The target is a bacterial glutamine amidotransferase domain-containing protein, and the sequence used here may represent a single domain of it.

Target sequence: MRKSLRVGVIGDYNPASRFHAATNTALGHAADALALAVDVEWLPTPALAEDGYEAVLIPFDALWCAPGSPYQSMAGALQAIQFARERGRPFFGT

The site is a largely hydrophobic surface of strands and helices, bordered by loops and a few charged side chains. The starting design is a 91-residue helical minibinder.

Starting sequence: VDDEDVRELLRLARELAREGDPERQGDLAARLAELEPRAGLFEPTPRELREFARDALEYIALRRSGSPAAERIRRRLARRYAEVAERRARR

The two are predicted to dock like this:
Amino acid sequence: MRKSLRVGVIGDYNPASRFHAATNTALGHAADALALAVDVEWLPTPALAEDGYEAVLIPFDALWCAPGSPYQSMAGALQAIQFARERGRPFFGT
Amino acid sequence: VDDEDVRELLRLARELAREGDPERQGDLAARLAELEPRAGLFEPTPRELREFARDALEYIALRRSGSPAAERIRRRLARRYAEVAERRARR
């Protein structure tokens, strides 16, 4: 049985970005403060524009929009937002 | 930044904070998420981001367990979002 919350970050992770690092830090800090097991995975937007993107998104409990537009694929990001709306996944933006 | 997008984003954020129907809440949230990249108003400070993330994760956990307390957290999240966006819009 899976006990952790899976959070998918819609974004093209850049390890040099202070905004992306701040997002990871904030989620990690919040998970620790709440004593929750949280798995954070960044989801590259070009992959979300491809057929089969739904299978990528289904396993996540919630989706989170990364800061720092523009995305590599706006179409991919928008498909993920539509997925969250249609499937009732909690969705957060930054 | 398009002034129409800014006005619409703020309207949606305020509406979301007071909306009680879960289905309408979802619709409003999706509309916000689609609009925010164009408006660029949600630029929280490090402290605001930490507070938002804490409420977001708590909401996810409570919602997954079916707790009625999740709605209280959702309203607080919507208010936090609107406050950050309003502060940025005044700049």

The binder's third helix supplies most of the initial interface, lying against the target's Ala22 to Leu34 helix and strand residues such as Trp64 and Phe92. Its second helix meets target Ile81, Arg85 and Phe91. All structures and binding effects are computed estimates, untested by experiment. Each variant is built on the best design so far, the incumbent, and its changes are carried forward only if it improves on that design.

Against the incumbent, A30W with R63F likely ties on binding. Binder Trp30 packs against target Leu78 and Ile81, while Phe63 stays on target Pro90 but gives up arginine's hydrogen bond to the backbone of target Gly88. Gain and loss may cancel, and neither change is kept.

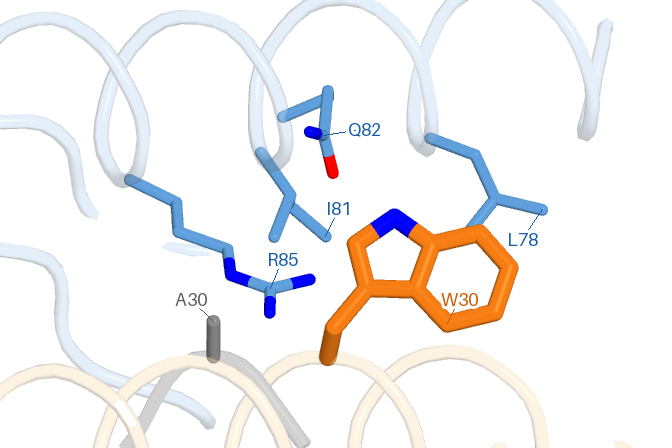
A30W beside target Leu78, Ile81 and Arg85, with the old side chain gray, the new one orange and target residues blue. Throughout, dashed lines are the polar contacts of just the one model drawn; a bond that most other predictions lack is treated as absent in the text.

The R50N, R63V form is predicted to grip the target less tightly. Binder Arg50 only grazes target Ala26 and His29, whereas Arg63 engages target Gly88 and Pro90. The variant cannot be placed reliably, but valine's short reach and poor fit to helices may contribute.

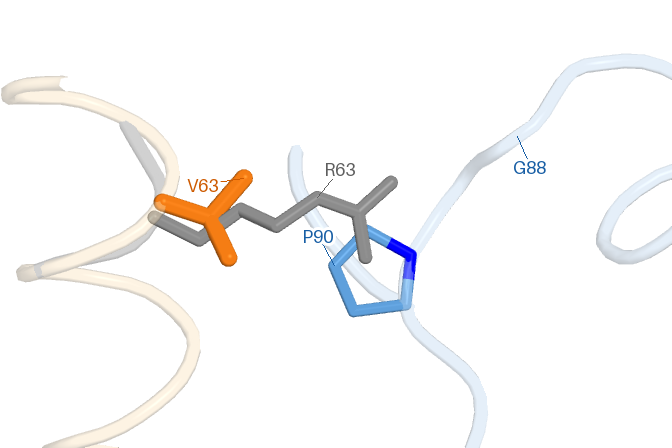
R63V near target Gly88 and Pro90.

Variant L57S, Y81Q is modeled as a severely compromised binder. In the incumbent, Leu57 nestles among target Leu27, Ala30, Ala31 and Val38, while Tyr81, in the fourth helix, merely brushes target Gly93. No dependable complex emerges, though a small polar serine would plausibly leave the leucine's hydrophobic pocket unfilled.

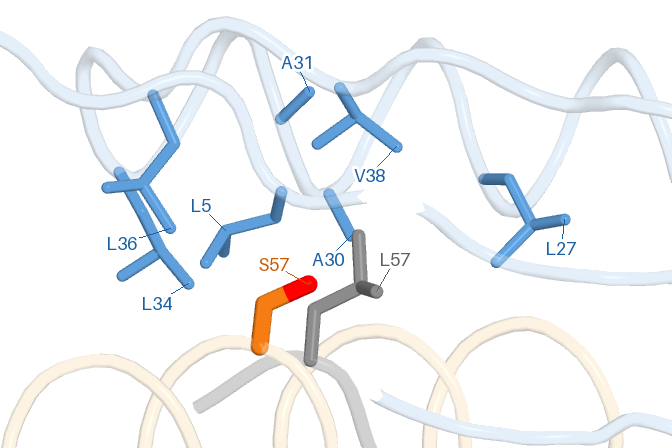
L57S among target Leu27, Ala30, Ala31 and Val38.

F42V with R64H likely loses to the incumbent on binding. The binder's loop residue Phe42 rests on target Gly93 and Thr94, and its Arg64 pairs with target Asp61 and hydrogen-bonds to the backbone of target Ser4. The new contacts are uncertain, but both shorter replacements may fail to reach these partners.

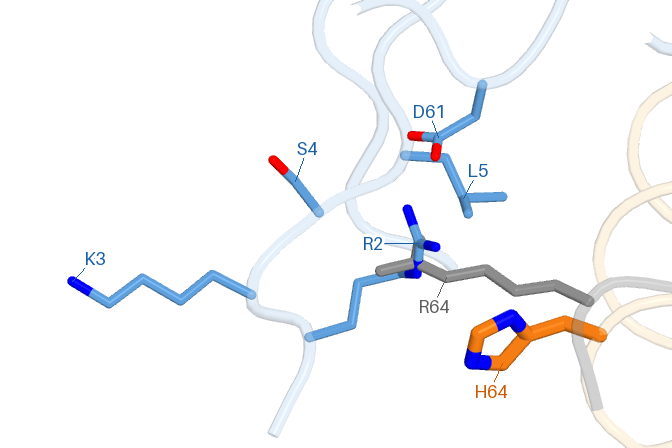
R64H near target Ser4, Leu5 and Asp61.

The R64P, Y81A form is expected to hold the target less firmly. Its position on the target is unresolved. Proline cannot reproduce the salt bridge to target Asp61 and may distort the third helix, while alanine presumably forfeits the light touch on target Gly93.

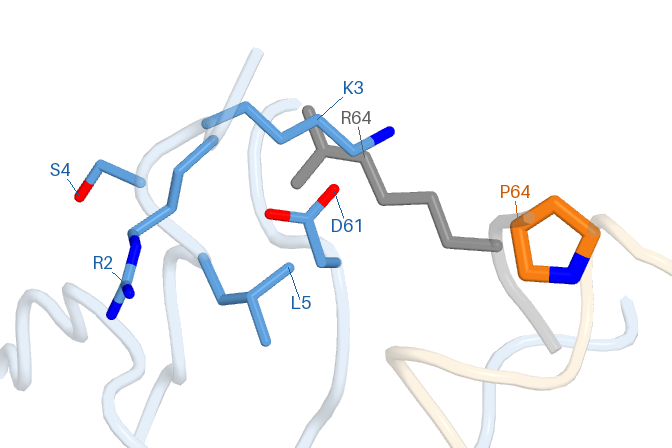
R64P beside target Ser4, Leu5 and Asp61.

Variant A56E, R63P behaves in the prediction as a weakened binder. Binder Ala56 sits against target Trp64 and Phe92, an aromatic surface ill suited to a larger, charged residue. Proline would also remove the hydrogen bond to target Gly88, although no trustworthy structure supports either explanation.

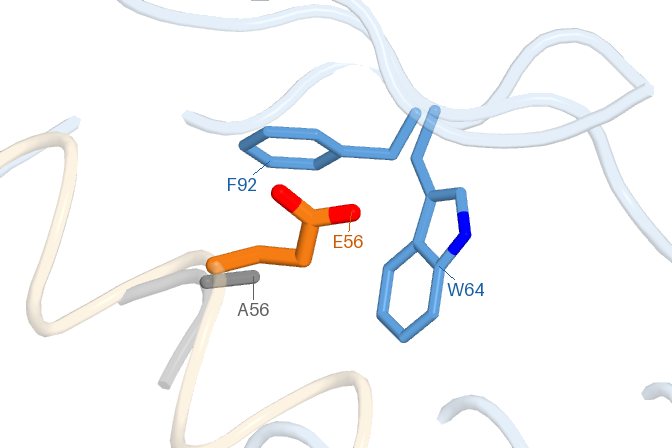
A56E against target Trp64 and Phe92.

Compared with the incumbent, L49F with R54F likely loses on binding. Both positions face one target helix, with binder Leu49 on its Ala22 and Ala26 and binder Arg54 on its Leu34. The rings may be too bulky for this pairing of helices, but their placement is uncertain.

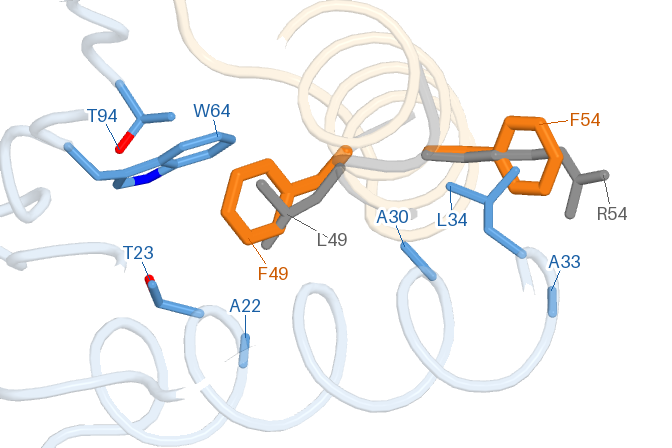
L49F and R54F with target Ala22, Thr23, Ala30 and Leu34.

The F42A, R54S form has a looser predicted grip. Both changes shorten side chains that lie on the target, the first at Gly93 and Thr94 and the second at Leu34. Lost packing is a reasonable inference, though the model settles on no clear arrangement.

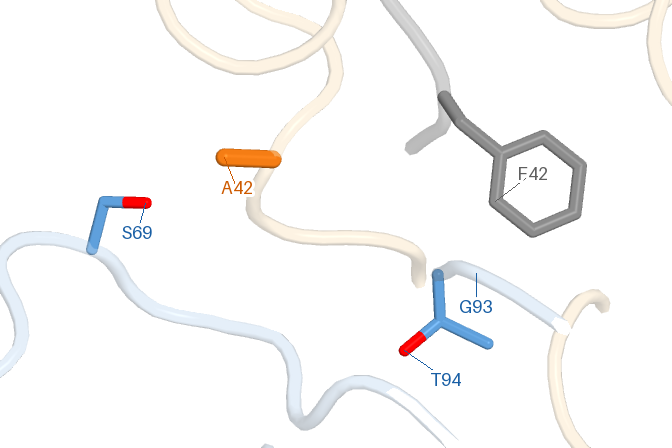
F42A, laid onto the earlier design's pose, near target Ser69, Gly93 and Thr94.

Variant L57E, A61F is computed to be a much poorer binder. Glutamate would bring a charge into the pocket around target Leu27 and Val38, and phenylalanine could crowd target Leu36, where alanine fits. The bound geometry is unreliable, and the two effects cannot be separated.

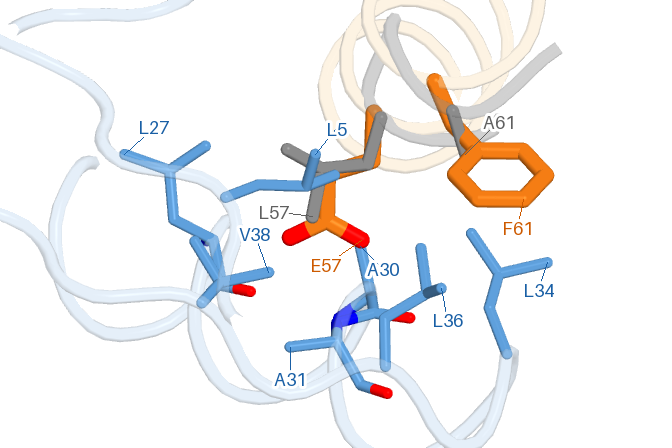
L57E and A61F, laid onto the earlier design's pose, among target Leu27, Leu36 and Val38.

Against the incumbent, A29M with A33I likely wins on binding. In the second helix, binder Met29 reaches target Phe91 from a position that had no steady contact. Binder Ile33 retains target Ile81 and Phe91 and adds Cys65. Larger nonpolar side chains appear to fill this hydrophobic region better, and both changes pass into the new incumbent.

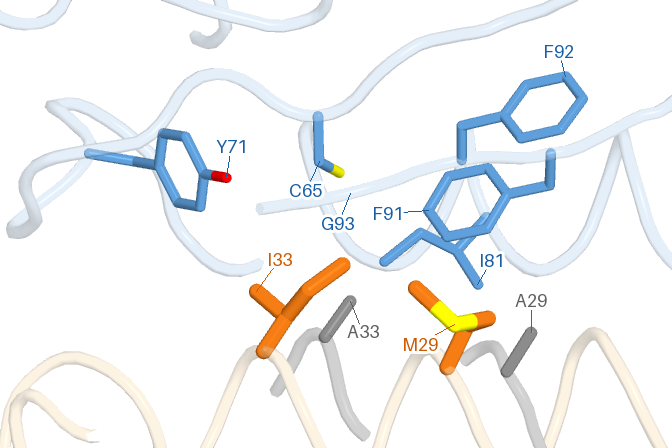
A33I and A29M near target Cys65, Ile81 and Phe91, with the old binder laid onto the new pose.

The E34D, F52W form is predicted to grip far less tightly. Binder Glu34 scarcely meets target Leu78, but Phe52 fits against target Trp64, Phe92 and Thr94. With no credible complex to inspect, one can only infer that tryptophan overfills this space or that aspartate weakens the second helix.

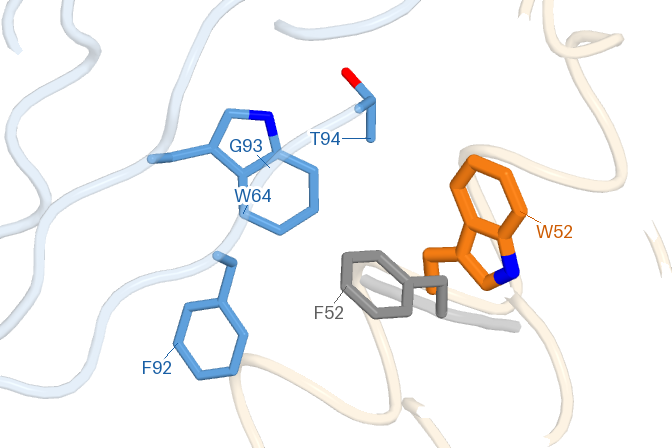
F52W among target Trp64, Phe92 and Thr94.

Variant I33G, S65R is modeled as roughly equivalent to the incumbent. Binder Gly33 keeps only faint contact with target Ile81 and Phe91, and position 65 has no steady partner before or after. The contacts do not explain the tie, which cautions against crediting Ile33 alone for the earlier gain. The incumbent stands.

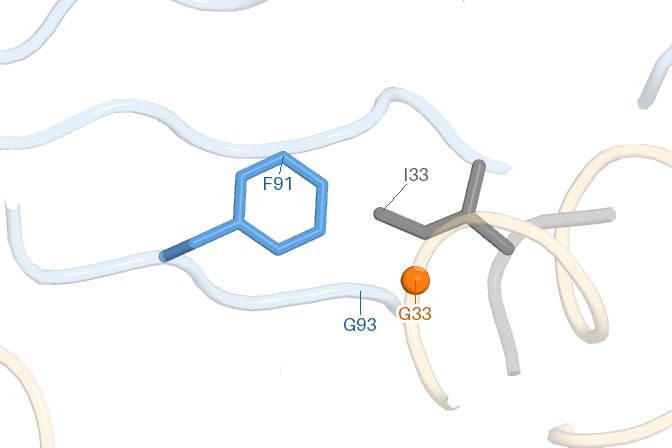
I33G near target Phe91 and Gly93, with the old binder laid onto the new pose.

E36Q with P37L likely beats the incumbent on binding by a wide margin. Binder Pro37 contacts target Ser69, whereas Leu37 packs against target Cys65, Tyr71 and Met74. Binder Gln36 only skims target Gly93 and Thr94. Leucine plausibly buries more hydrophobic surface and suits the second helix better than proline, though removing the neighboring charge may also help. Both changes are carried forward.

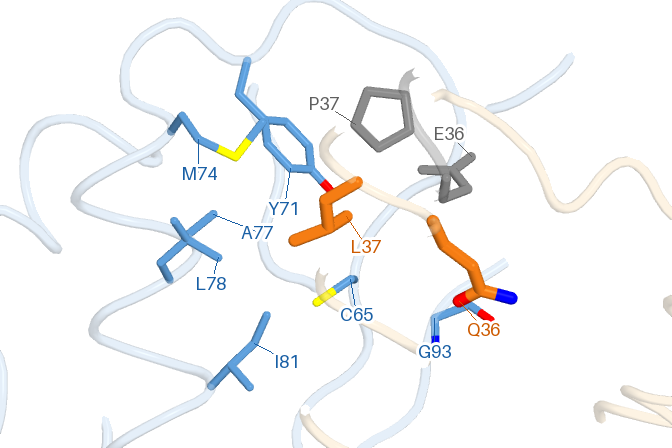
P37L and E36Q with target Cys65, Tyr71, Met74 and Gly93, the old binder laid onto the new pose.

The I33S, R64N form is expected to hold the target much more weakly. Binder Ser33 retains only target Phe91. Binder Asn64 loses the salt bridge to target Asp61 and the hydrogen bonds to the target backbone at Arg2, Lys3 and Ser4. Since glycine is tolerated at position 33 in an earlier design, the missing arginine is the likelier cause.

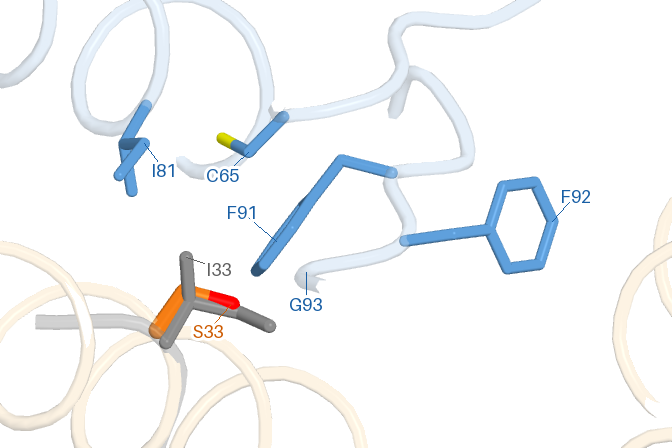
I33S beside target Cys65, Ile81 and Phe91.

Variant L57A, R63T emerges from the calculation as a badly compromised binder. Binder Ala57 hardly enters the pocket that leucine fills, and Thr63 loses the hydrogen bond to target Gly88. New contacts elsewhere, with target His29 and Leu34, apparently cannot compensate.

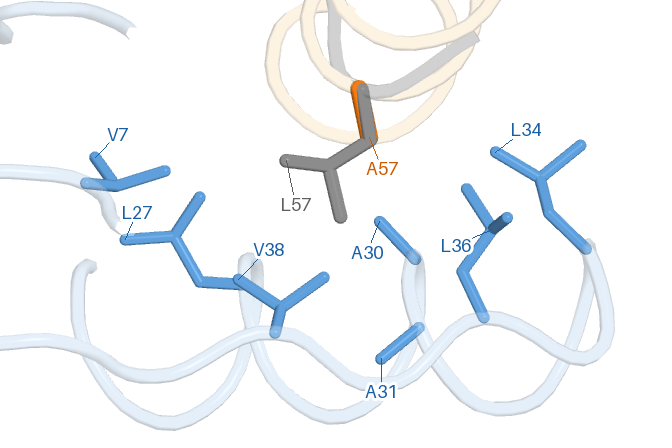
L57A among target Leu27, Ala30, Ala31 and Val38.

Against the incumbent, F42I with R64S likely loses on binding. Binder Ile42 makes only glancing contact with target Thr94, and Ser64 abandons arginine's polar network. Binder Phe52 also loses its packing on target Trp64 and Phe92, suggesting that the disturbance spreads into the center of the interface.

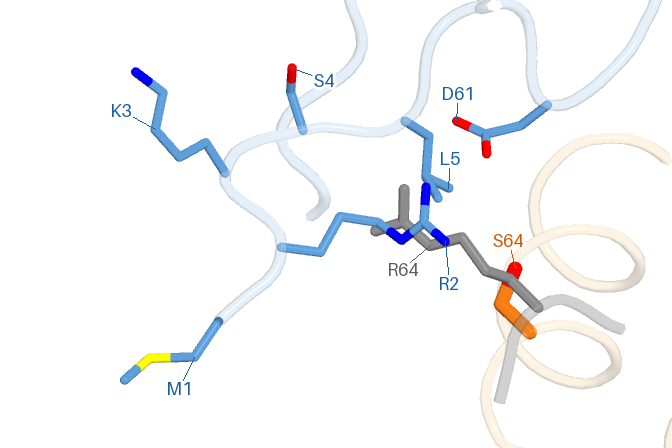
R64S near target Met1 through Leu5 and Asp61.

The L37F, Y59W form has a far weaker predicted grip. Yet binder Phe37 keeps leucine's partners and adds target Leu78 and Ile81, and Trp59 remains on target Pro90 and Phe92. Elsewhere, binder Arg64 loses its hydrogen bond to target Arg2, and binder Leu77 leaves target Phe92. These losses hardly explain so large an effect, but the bigger rings may strain the fit.

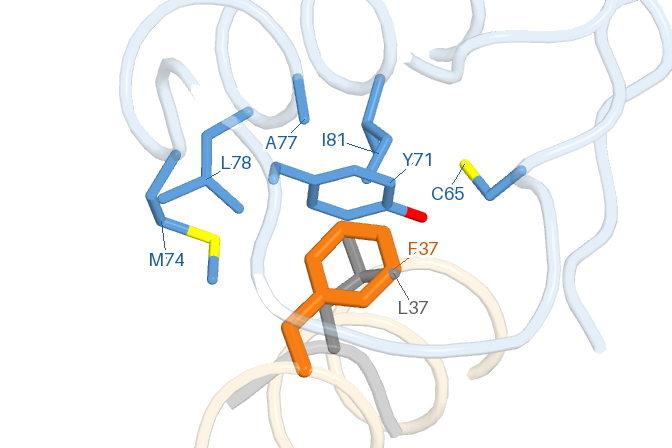
L37F among target Cys65, Tyr71, Met74, Leu78 and Ile81.

Variant A30E, R54V is computed to bind about as well as the incumbent. Binder Glu30 keeps target Phe91 and adds a salt bridge to target Arg85, while Val54 keeps target Leu34 and adds target Ala30. Binder Ile33, however, loses target Ile81. The cost of stripping water from the new ion pair may offset its benefit, and neither change is kept.

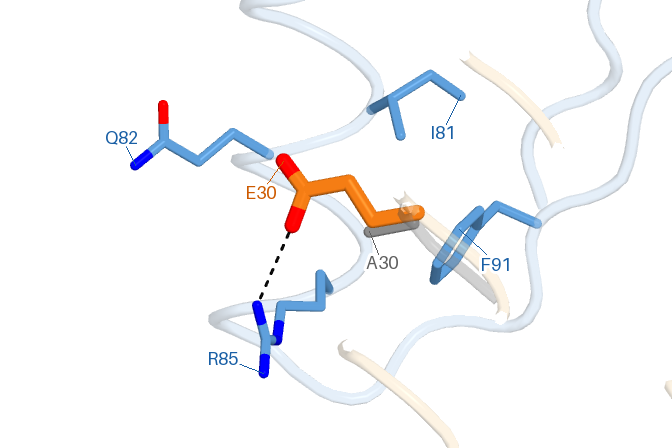
A30E near target Ile81, Arg85 and Phe91.

E34P with L57A likely loses heavily to the incumbent on binding. Binder Pro34 keeps target Leu78 and adds Ile81, but may bend the second helix, where Leu37 loses target Met74. Binder Ala57 again lets go of target Leu27, Ala31 and Val38. Every variant that replaces Leu57 fares far worse, which implicates this position even though it never changes alone.

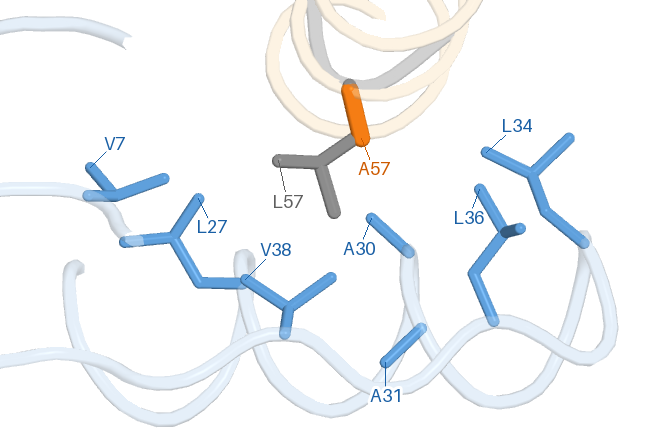
L57A with target Leu27, Ala31, Leu34 and Val38.

The best design overall carries A29M, A33I, E36Q and P37L. Its interface is modeled with confidence, and it is predicted to bind far better than the starting design.

Final sequence: VDDEDVRELLRLARELAREGDPERQGDLMARLIELQLRAGLFEPTPRELREFARDALEYIALRRSGSPAAERIRRRLARRYAEVAERRARR

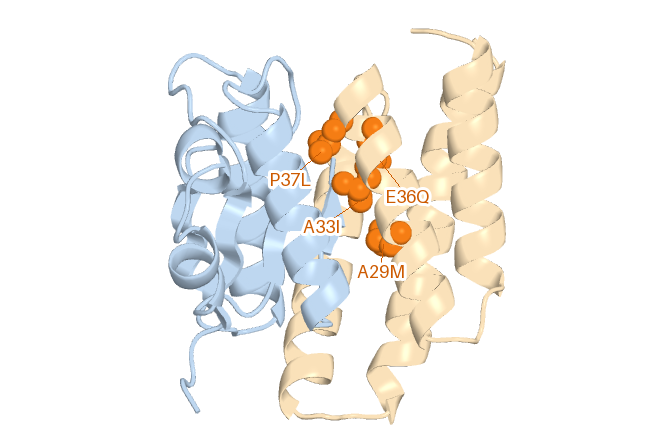
The final complex, with the target pale blue, the binder pale orange and the side chains changed by A29M, A33I, E36Q and P37L as orange spheres.

The predictions favor a binder that covers this target with closely fitted hydrophobic side chains from two helices. On the third helix, that means leucine at 57 for the pocket around target Leu27 and Val38, phenylalanine at 52 and alanine at 56 against target Trp64 and Phe92, and tyrosine at 59 beside target Pro90. At the edge, arginine at 64 offers the length and charge to engage both target Asp61 and the nearby backbone, and the binder's loop does best with phenylalanine at 42. The predicted gains come from the second helix, with methionine at 29 and isoleucine at 33 near target Phe91, and with leucine at 37, accompanied by glutamine at 36, against target Cys65, Tyr71 and Met74.

Binder positions 30, 33, 54 and 63 tolerate some substitutions, and because the changes come in pairs, each individual preference remains an inference. The predictions nonetheless argue against shrinking Leu57 or Arg64, placing charge in the hydrophobic center, introducing proline into the interface helices, or substituting larger aromatic rings for side chains that already fit.